Biochemist: The target is a heavy metal-responsive transcriptional regulator from Gammaproteobacteria: MEAPDTLTVKTLSIGDASTITGLSIDTLRYYERIGLVPGVSRNAGGQRRFSTGDIARLRFIRRAQAMDFSLDEIGQLLTLREQTGDVRADVRALTERKLAAIEARIEQLSALRDELAQLVLACRSSERDCPIIGRMNDDCCGHKAEGEHA

The starting antibody Fv has heavy (HC) and light (LC) chains, each numbered sequentially: VH: EVQLVESGGGLVQPGRSLRLSCTASGFTNSNDSVSWVRQAPGKGLEWVAEILMNPIFYHTEYAESVKGRFTISRDDSKSIVYLQMNSLRTEDTALYYCTRTTVTYDSDTDLYYSLMDVWGKGTTVTVSS VL: DIQMTQSPSSVSASVGDRVTITCRASQSVSTKLNWYQQKPGKAPKLLIYAASKLQSGVPSRFSGSGSGTDFTLTISSLQPEDFASYFCQQEYSDTPTFGGGTKVEME

Computed backbone of the complex, before any changes:
Amino acid sequence: MEAPDTLTVKTLSIGDASTITGLSIDTLRYYERIGLVPGVSRNAGGQRRFSTGDIARLRFIRRAQAMDFSLDEIGQLLTLREQTGDVRADVRALTERKLAAIEARIEQLSALRDELAQLVLACRSSERDCPIIGRMNDDCCGHKAEGEHA
Amino acid sequence: EVQLVESGGGLVQPGRSLRLSCTASGFTNSNDSVSWVRQAPGKGLEWVAEILMNPIFYHTEYAESVKGRFTISRDDSKSIVYLQMNSLRTEDTALYYCTRTTVTYDSDTDLYYSLMDVWGKGTTVTVSS
Amino acid sequence: DIQMTQSPSSVSASVGDRVTITCRASQSVSTKLNWYQQKPGKAPKLLIYAASKLQSGVPSRFSGSGSGTDFTLTISSLQPEDFASYFCQQEYSDTPTFGGGTKVEME
């Protein structure tokens, strides 16, 4: 039971690239179309051939998505990575904005966790009425968070 | 909102060149594209070319019938997409539309779908002796 | 290129009729099939994408079905504004192609 070694194959089919990166074939085609993976070569039969550089780029995209970067943000990171100058301040600024967004989301989820924990505790303490149902009927915390008018 | 206005059509002799313009405003999604689609008189629709509207990345595609003769490009400072048409032939006679091609993701199928949801009014190109 | 074959090329119908238009691809295009409406003298308008999904603002009398190579557009009860030409378009390949069109005209 032996998978192809990427070191012995200079290019991969789209099917092999999909297997190695964990991205669907449709996603790989979309990423090429939107410029995230530019210049994928074609063989004589018109089939895509992914280089080791293409695979490395796809893995970078996958890791950045795991950090909750959007495709637009990933595009910005890839552009900064390919510049020859010092881009540390620009990468830091983009990453700091992402960190702040994640921290805000953690705070929102922590508040929800705390609310649910209190409702569960109240339900366990009361044999007659379960406040979980009452809270949902009052339409509390069911609204999406909306920004206050600035 | 996305608005597309074509211009630059006219009467031109075979073998000559013409450049179409599409003023493309209101794009907010950097992964949208502008496409040119043509319609010969009394005929159906034919996709011609496409350019990604991403400010950083560059991607173009061409129909086989125009590859090597037509070039799609853009000038982001003017919000214009160009179609440079060289070596024109009588069969290039058509109404040329520019369109916004956008992509939507469907989580149920895990597929990306591409669709042309905004169209200009078109500009007419006539290639005749 | 993927060739798209529409049938019929034209249909004469009356208001209230059910109209069915078919589109066949020369190879599988999965569900990556769109339908456009074009009224005389106007630009095309997207009706359906992903084979069966209605674009915003499109009346529910329009429906699409199919996958792979065979697709259908149905107008359940034809209205006066539906007399137009209809085009299918695959977006599976890097070079989208349209069907030849179907003209729906008043009987």
């Amino acid at each position: 039971m032996e998978a192809p070694d990427t070191l012995t194959v200079k290019t991969l089919s789209i099917g092999d690239a999909s297997t190695i990166t964990g991205l669907s074939i449709d996603t790989l085609r979309y990423y090429e179309r939107i410029g995230l993976v530019p210049g994928v070569s074609r063989n004589a039969g018109g089939q895509r051939r992914f280089s080791t550089g293409d695979i490395a780029r796809l893995r970078f995209i996958r890791r950045a998505q795991a950090m909750d970067f959007s495709l637009d943000e990933i595009g910005q990171l890839l552009t900064l990575r390919e510049q020859t100058g010092d881009v540390r301040a620009d990468v830091r600024a983009l990453t700091e904005r992402k960190l702040a967004a994640i921290e805000a989301r953690i705070e929102q989820l922590s508040a929800l966790r705390d609310e649910l924990a209190q409702l569960v505790l109240a339900c366990r303490s009361s044999e007659r009425d379960c406040p979980i149902i009452g809270r949902m009927n009052d339409d509390c915390c069911g609204h999406k968070a909306e920004g206050e008018h600035a | 909102e996305v608005q597309l206005v074509e211009s630059g059509g006219g009467l031109v002799q075979p073998g000559r060149s013409l450049r179409l313009s599409c003023t493309a405003s209101g794009f907010t999604n950097s992964n949208d594209s502008v496409s040119w689609v043509r319609q010969a008189p009394g005929k159906g629709l034919e996709w011609v070319a496409e350019i990604l509207m991403n400010p950083i990345f560059y991607h173009t595609e061409y129909a086989e019938s125009v590859k090597g003769r037509f070039t799609i490009s853009r000038d982001d400072s003017k919000s214009i997409v160009y179609l440079q048409m060289n070596s024109l032939r009588t069969e290039d006679t058509a109404l040329y539309y520019c369109t916004r091609t956008t992509v939507t993701y469907d989580s149920d199928t895990d597929l990306y779908y591409s669709l042309m949801d905004v169209w200009g009014k078109g500009t007419t190109v006539t290639v005749s002796s | 290129d993927i060739q798209m074959t529409q049938s019929p090329s034209s249909v004469s119908a009356s208001v209230g009729d059910r109209v069915t238009i078919t589109c066949r691809a020369s190879q599988s295009v999965s569900t990556k099939l769109n339908w456009y409406q074009q009224k005389p003298g106007k630009a095309p308008k997207l009706l359906i994408y992903a084979a069966s999904k209605l674009q915003s603002g499109v009346p529910s009398r329009f429906s699409g079905s199919g996958s792979g190579t065979d697709f259908t557009l149905t107008i359940s009860s034809l209205q006066p504004e539906d007399f137009a030409s209809y085009f299918c378009q695959q977006e599976y390949s890097d070079t989208p192609t349209f069907g030849g069109g179907t003209k729906v005209e008043m009987e």

Structural biologist: Every structure and effect on binding here is a computational judgment of a modelled interface, not a measurement.

Biochemist: What happens in the first round, with HC Asn31Val and LC Lys32Trp?

Structural biologist: Predicted affinity is lower. HC Asn31 rests against target Ile34 and hydrogen-bonds to Asp72, while LC Lys32 forms a salt bridge with target Asp26. Valine cannot supply that hydrogen bond, nor tryptophan that charge, but the variant has no reliable pose and neither mutation can be blamed alone.

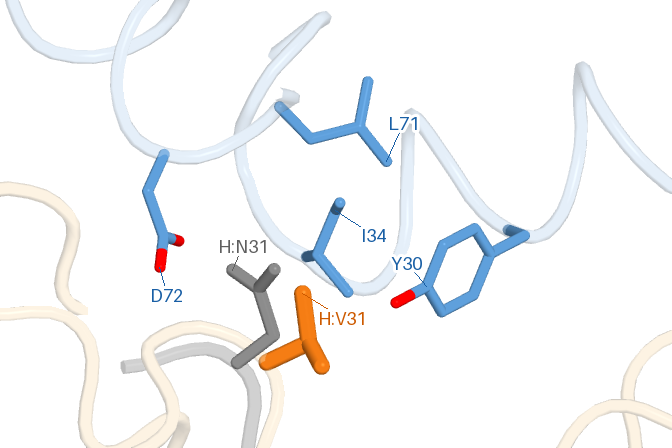
HC Asn31Val laid onto the earlier pose near target Ile34 and Asp72, with the old side chain gray, the new orange and target residues blue. Here and below, any dashes link polar atoms that lie close in one sampled model; the discussion ignores those that don't recur across predictions.

Biochemist: And LC Asp94Met?

Structural biologist: It is expected to be a weaker binder. The aspartate forms salt bridges with target Arg29, Arg42 and Arg48. Methionine's placement is uncertain, but a neutral side chain probably suits this positive cluster poorly.

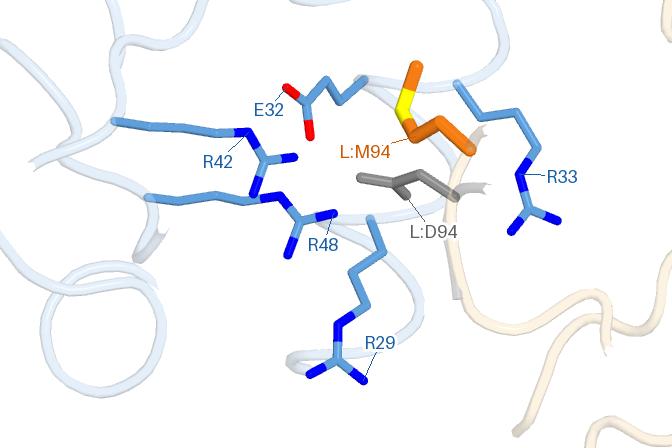
LC Asp94Met with target Arg29, Arg42 and Arg48.

Biochemist: What about HC Asn54Tyr?

Structural biologist: That lowers predicted affinity. The asparagine, in CDR-H2, only grazes target Ile34, and the variant cannot be placed with confidence, so the contacts offer no explanation.

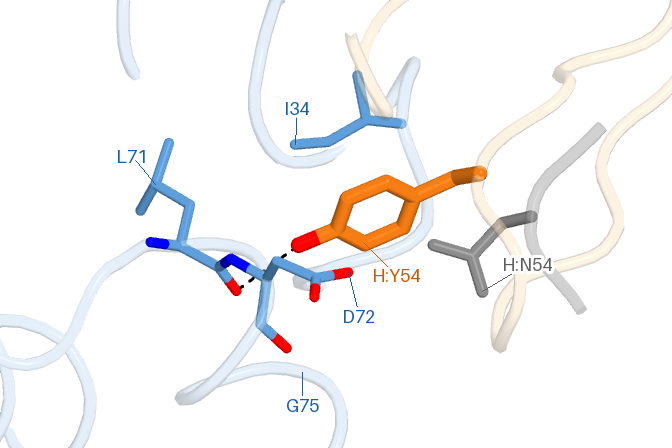
HC Asn54Tyr near target Ile34, Leu71 and Asp72.

Biochemist: And a smaller residue there, HC Asn54Thr?

Structural biologist: Predicted affinity is again lower, with no dependable pose. Since both large and small replacements lose, bulk alone is an unlikely cause. Asparagine may help shape the loop.

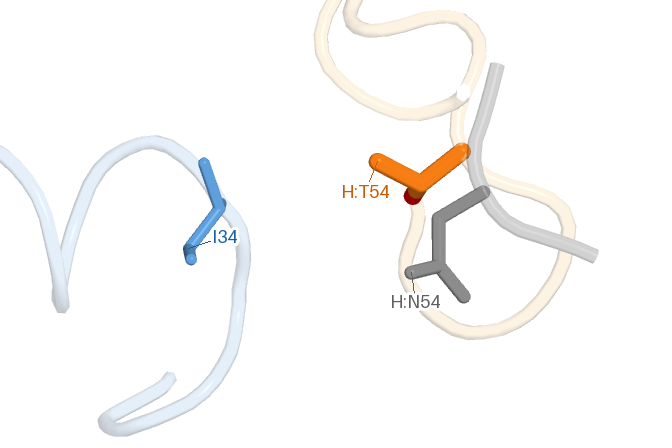
HC Asn54Thr beside target Ile34.

Biochemist: How does HC Tyr112Ile fare?

Structural biologist: A weaker binder is expected. This CDR-H3 tyrosine lies against target Thr27 and Tyr30, and its backbone hydrogen-bonds to Asp26. The new contacts are unresolved, but branched isoleucine may fit that surface less well than a flat ring.

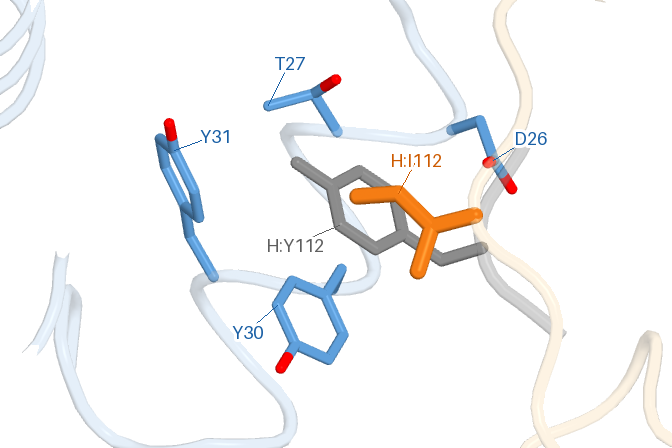
HC Tyr112Ile with target Asp26, Thr27 and Tyr30.

Biochemist: Suppose HC Tyr112Ile comes with LC Ser93Glu?

Structural biologist: The pair has lower predicted affinity than the starting design, which is still the incumbent. LC Ser93 just brushes target Arg29. Glutamate could attract that arginine, but no trustworthy pose shows it, and any benefit fails to offset the isoleucine.

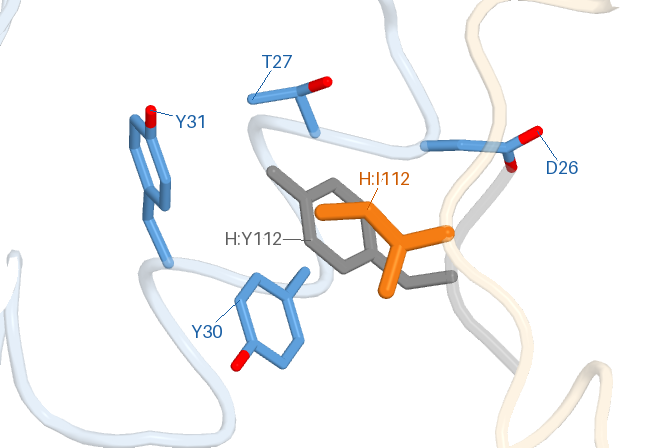
HC Tyr112Ile in the double mutant, near target Asp26, Thr27 and Tyr30.

Biochemist: What does HC Tyr112His do?

Structural biologist: Predicted affinity is higher, and this becomes the incumbent. Histidine keeps the backbone bond to target Asp26 and the packing against Thr27 and Tyr30, while adding a side-chain hydrogen bond to Asp26. Unlike isoleucine, it preserves a flat ring, and the added bond plausibly explains its advantage over tyrosine.

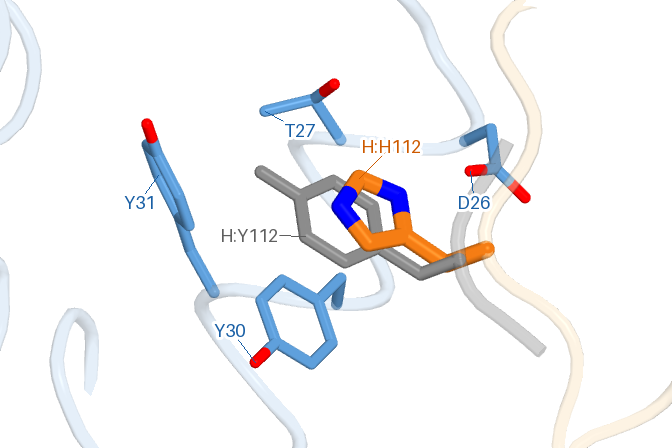
HC Tyr112His with target Asp26, Thr27 and Tyr30.

Biochemist: On that background, what about LC Lys32His?

Structural biologist: It is expected to be a much weaker binder. The CDR-L1 lysine pairs with target Asp26. Histidine is shorter and mostly neutral, so it probably forfeits the salt bridge, although the variant's geometry is uncertain.

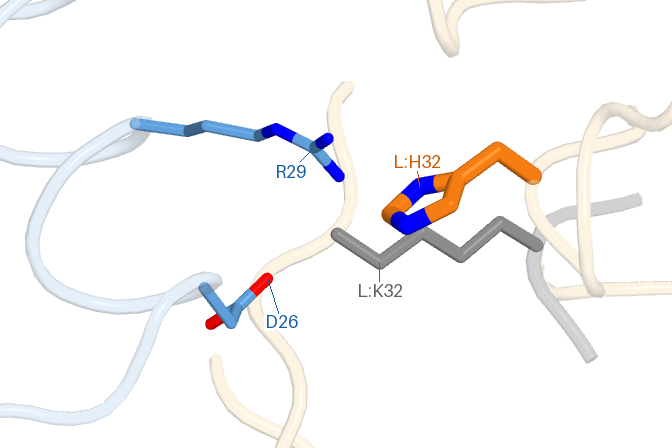
LC Lys32His near target Asp26 and Arg29.

Biochemist: How does the round with HC Asn31His and HC Ser114Tyr go?

Structural biologist: Predicted affinity rises, and both mutations join HC His112 in the incumbent. Just before this round, HC Asn31 only packs against target Ile34. Histidine keeps that contact and hydrogen-bonds to target Tyr30 and Asp72. At HC 114, tyrosine trades serine's hydrogen bond to target Arg33 for packing against it, while HC His112 loses its packing with target Thr27. The larger side chains may reach the helices better, but their contributions cannot be separated.

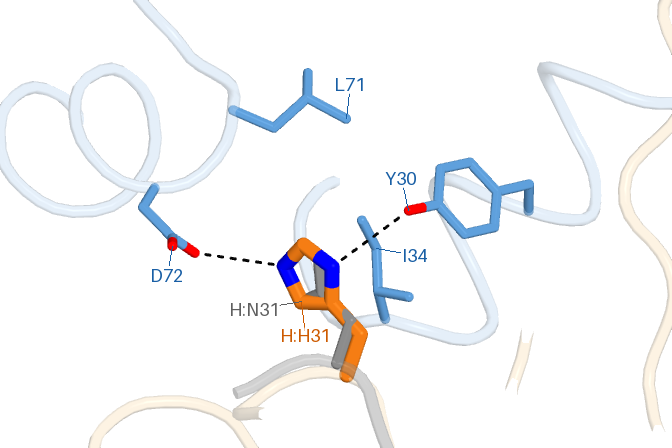
HC Asn31His with target Tyr30, Ile34, Leu71 and Asp72.

Biochemist: And HC Leu111Tyr with LC Tyr92Arg?

Structural biologist: Predicted affinity is about the same, so the incumbent stays. Either residue at HC 111 sits against target Asp26. LC 92 still bonds to target Arg29 through its backbone, which may explain the tolerance, even though arginine brings like charges together. HC Ile56 also loses contact with target Thr79.

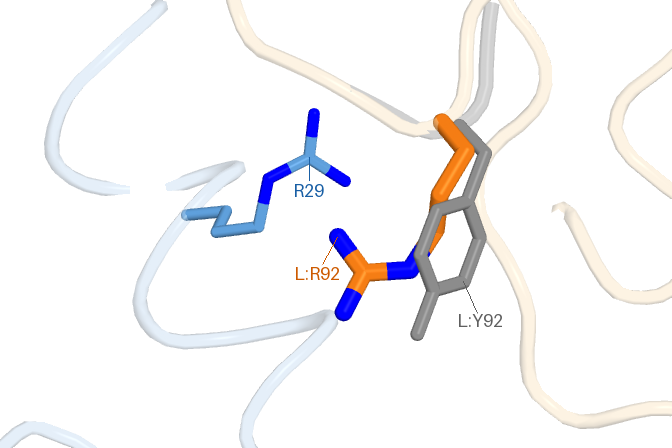
LC Tyr92Arg beside target Arg29.

Biochemist: What about HC Asp110Asn with LC Asp94Ser?

Structural biologist: This is expected to be a weaker binder. HC 110 hardly reaches target Asp26 either way. At LC 94, serine gives up the salt bridges to target Arg29, Arg42 and Arg48 and merely skims Arg42. LC Tyr92 swaps its backbone bond to target Arg29 for a side-chain bond and packing. The missing charge at LC 94 is the likelier cause, consistent with the methionine result, though this round does not isolate it.

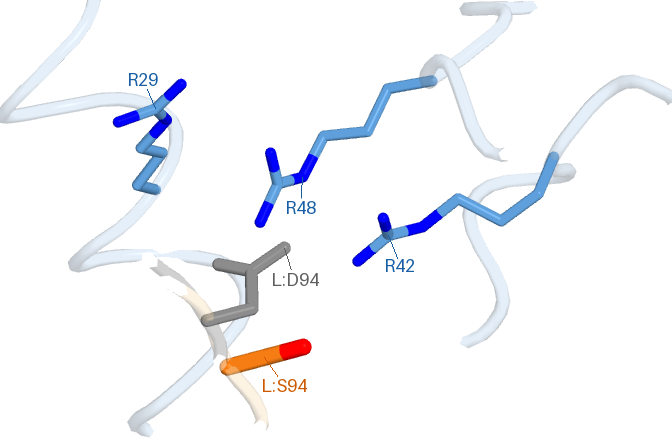
LC Asp94Ser with target Arg29, Arg42 and Arg48.

Biochemist: What is the effect of LC Ser93Gln?

Structural biologist: Predicted affinity is essentially unchanged, and the mutation is not kept. Glutamine, like serine, makes only glancing contact with target Arg29. HC Ile56 slips off target Thr79 at little apparent cost.

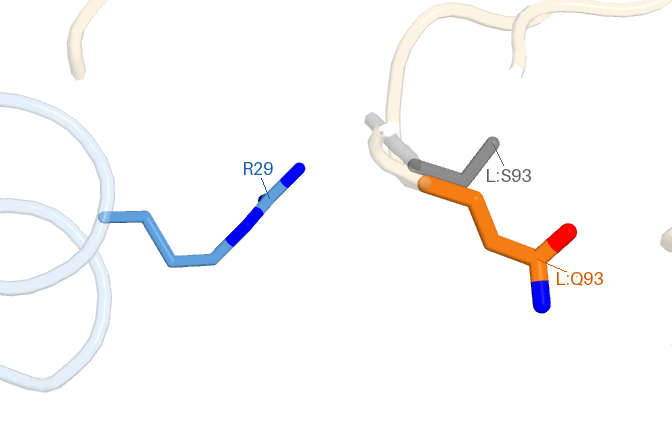
LC Ser93Gln beside target Arg29.

Biochemist: And HC Phe57Leu?

Structural biologist: It is expected to be a stronger binder and becomes the incumbent. The CDR-H2 phenylalanine lies against target loop residues Gly35 and Leu36 and helix residue Gly75. Leucine retains only Gly35, and HC Ile56 loses target Thr79. Reduced contact does not explain the gain, though the smaller side chain may fit more easily.

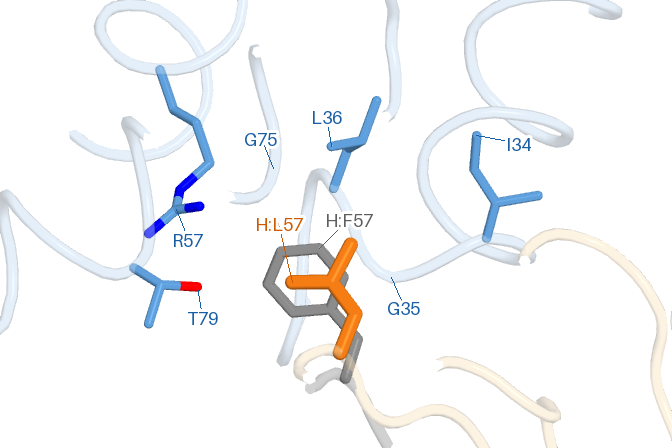
HC Phe57Leu near target Gly35, Leu36 and Gly75.

Biochemist: How about HC Leu111Phe?

Structural biologist: Predicted affinity holds about level, so leucine stays. Phenylalanine rests on target Asp26 just as leucine and tyrosine do, suggesting that a ring adds little here.

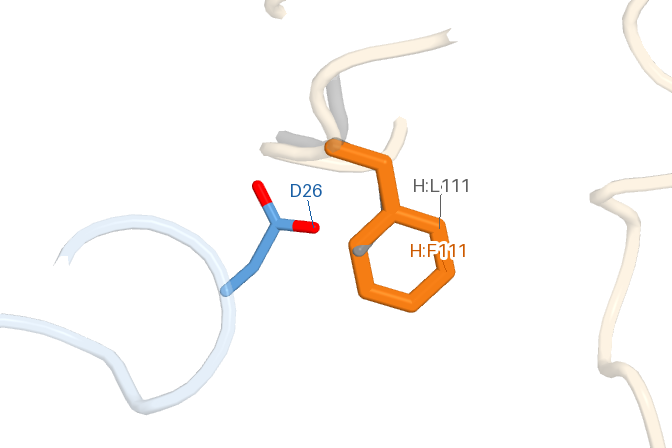
HC Leu111Phe beside target Asp26.

Biochemist: Which design is best overall?

Structural biologist: The one carrying HC Asn31His, Phe57Leu, Tyr112His and Ser114Tyr, with LC unchanged. Its predicted affinity is far higher than the start's, and its interface is modelled with moderate confidence: VH: EVQLVESGGGLVQPGRSLRLSCTASGFTNSHDSVSWVRQAPGKGLEWVAEILMNPILYHTEYAESVKGRFTISRDDSKSIVYLQMNSLRTEDTALYYCTRTTVTYDSDTDLHYYLMDVWGKGTTVTVSS VL: DIQMTQSPSSVSASVGDRVTITCRASQSVSTKLNWYQQKPGKAPKLLIYAASKLQSGVPSRFSGSGSGTDFTLTISSLQPEDFASYFCQQEYSDTPTFGGGTKVEME

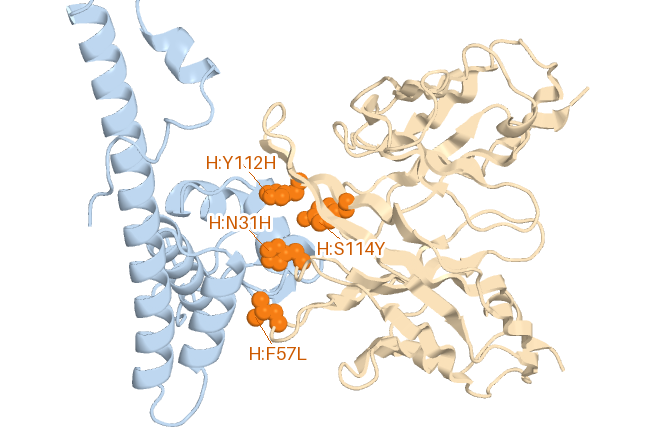
The whole final complex, with the target pale blue, the binder pale orange and side chains that differ from the start as orange spheres.

Biochemist: So what does this target want from a binder?

Structural biologist: The predictions favor complementary charges: lysine at LC 32 for target Asp26, and aspartate at LC 94, which pairs with target Arg42 and Arg48 in the final model. HC Glu50 also bridges to target Arg33, though no round varies it.

They favor histidine at HC 112, where a ring can pack against target Tyr30 and bond to Asp26. HC His31, bonding to target Tyr30 and Asp72, is favored jointly with HC Tyr114 against target Arg33. Beside target Gly35, leucine is preferred to phenylalanine at HC 57.

HC 111, LC 92 and LC 93 look more tolerant. The predictions argue against neutralizing LC 32 or LC 94, putting isoleucine at HC 112, or replacing HC Asn54 with tyrosine or threonine, however slight its contact appears.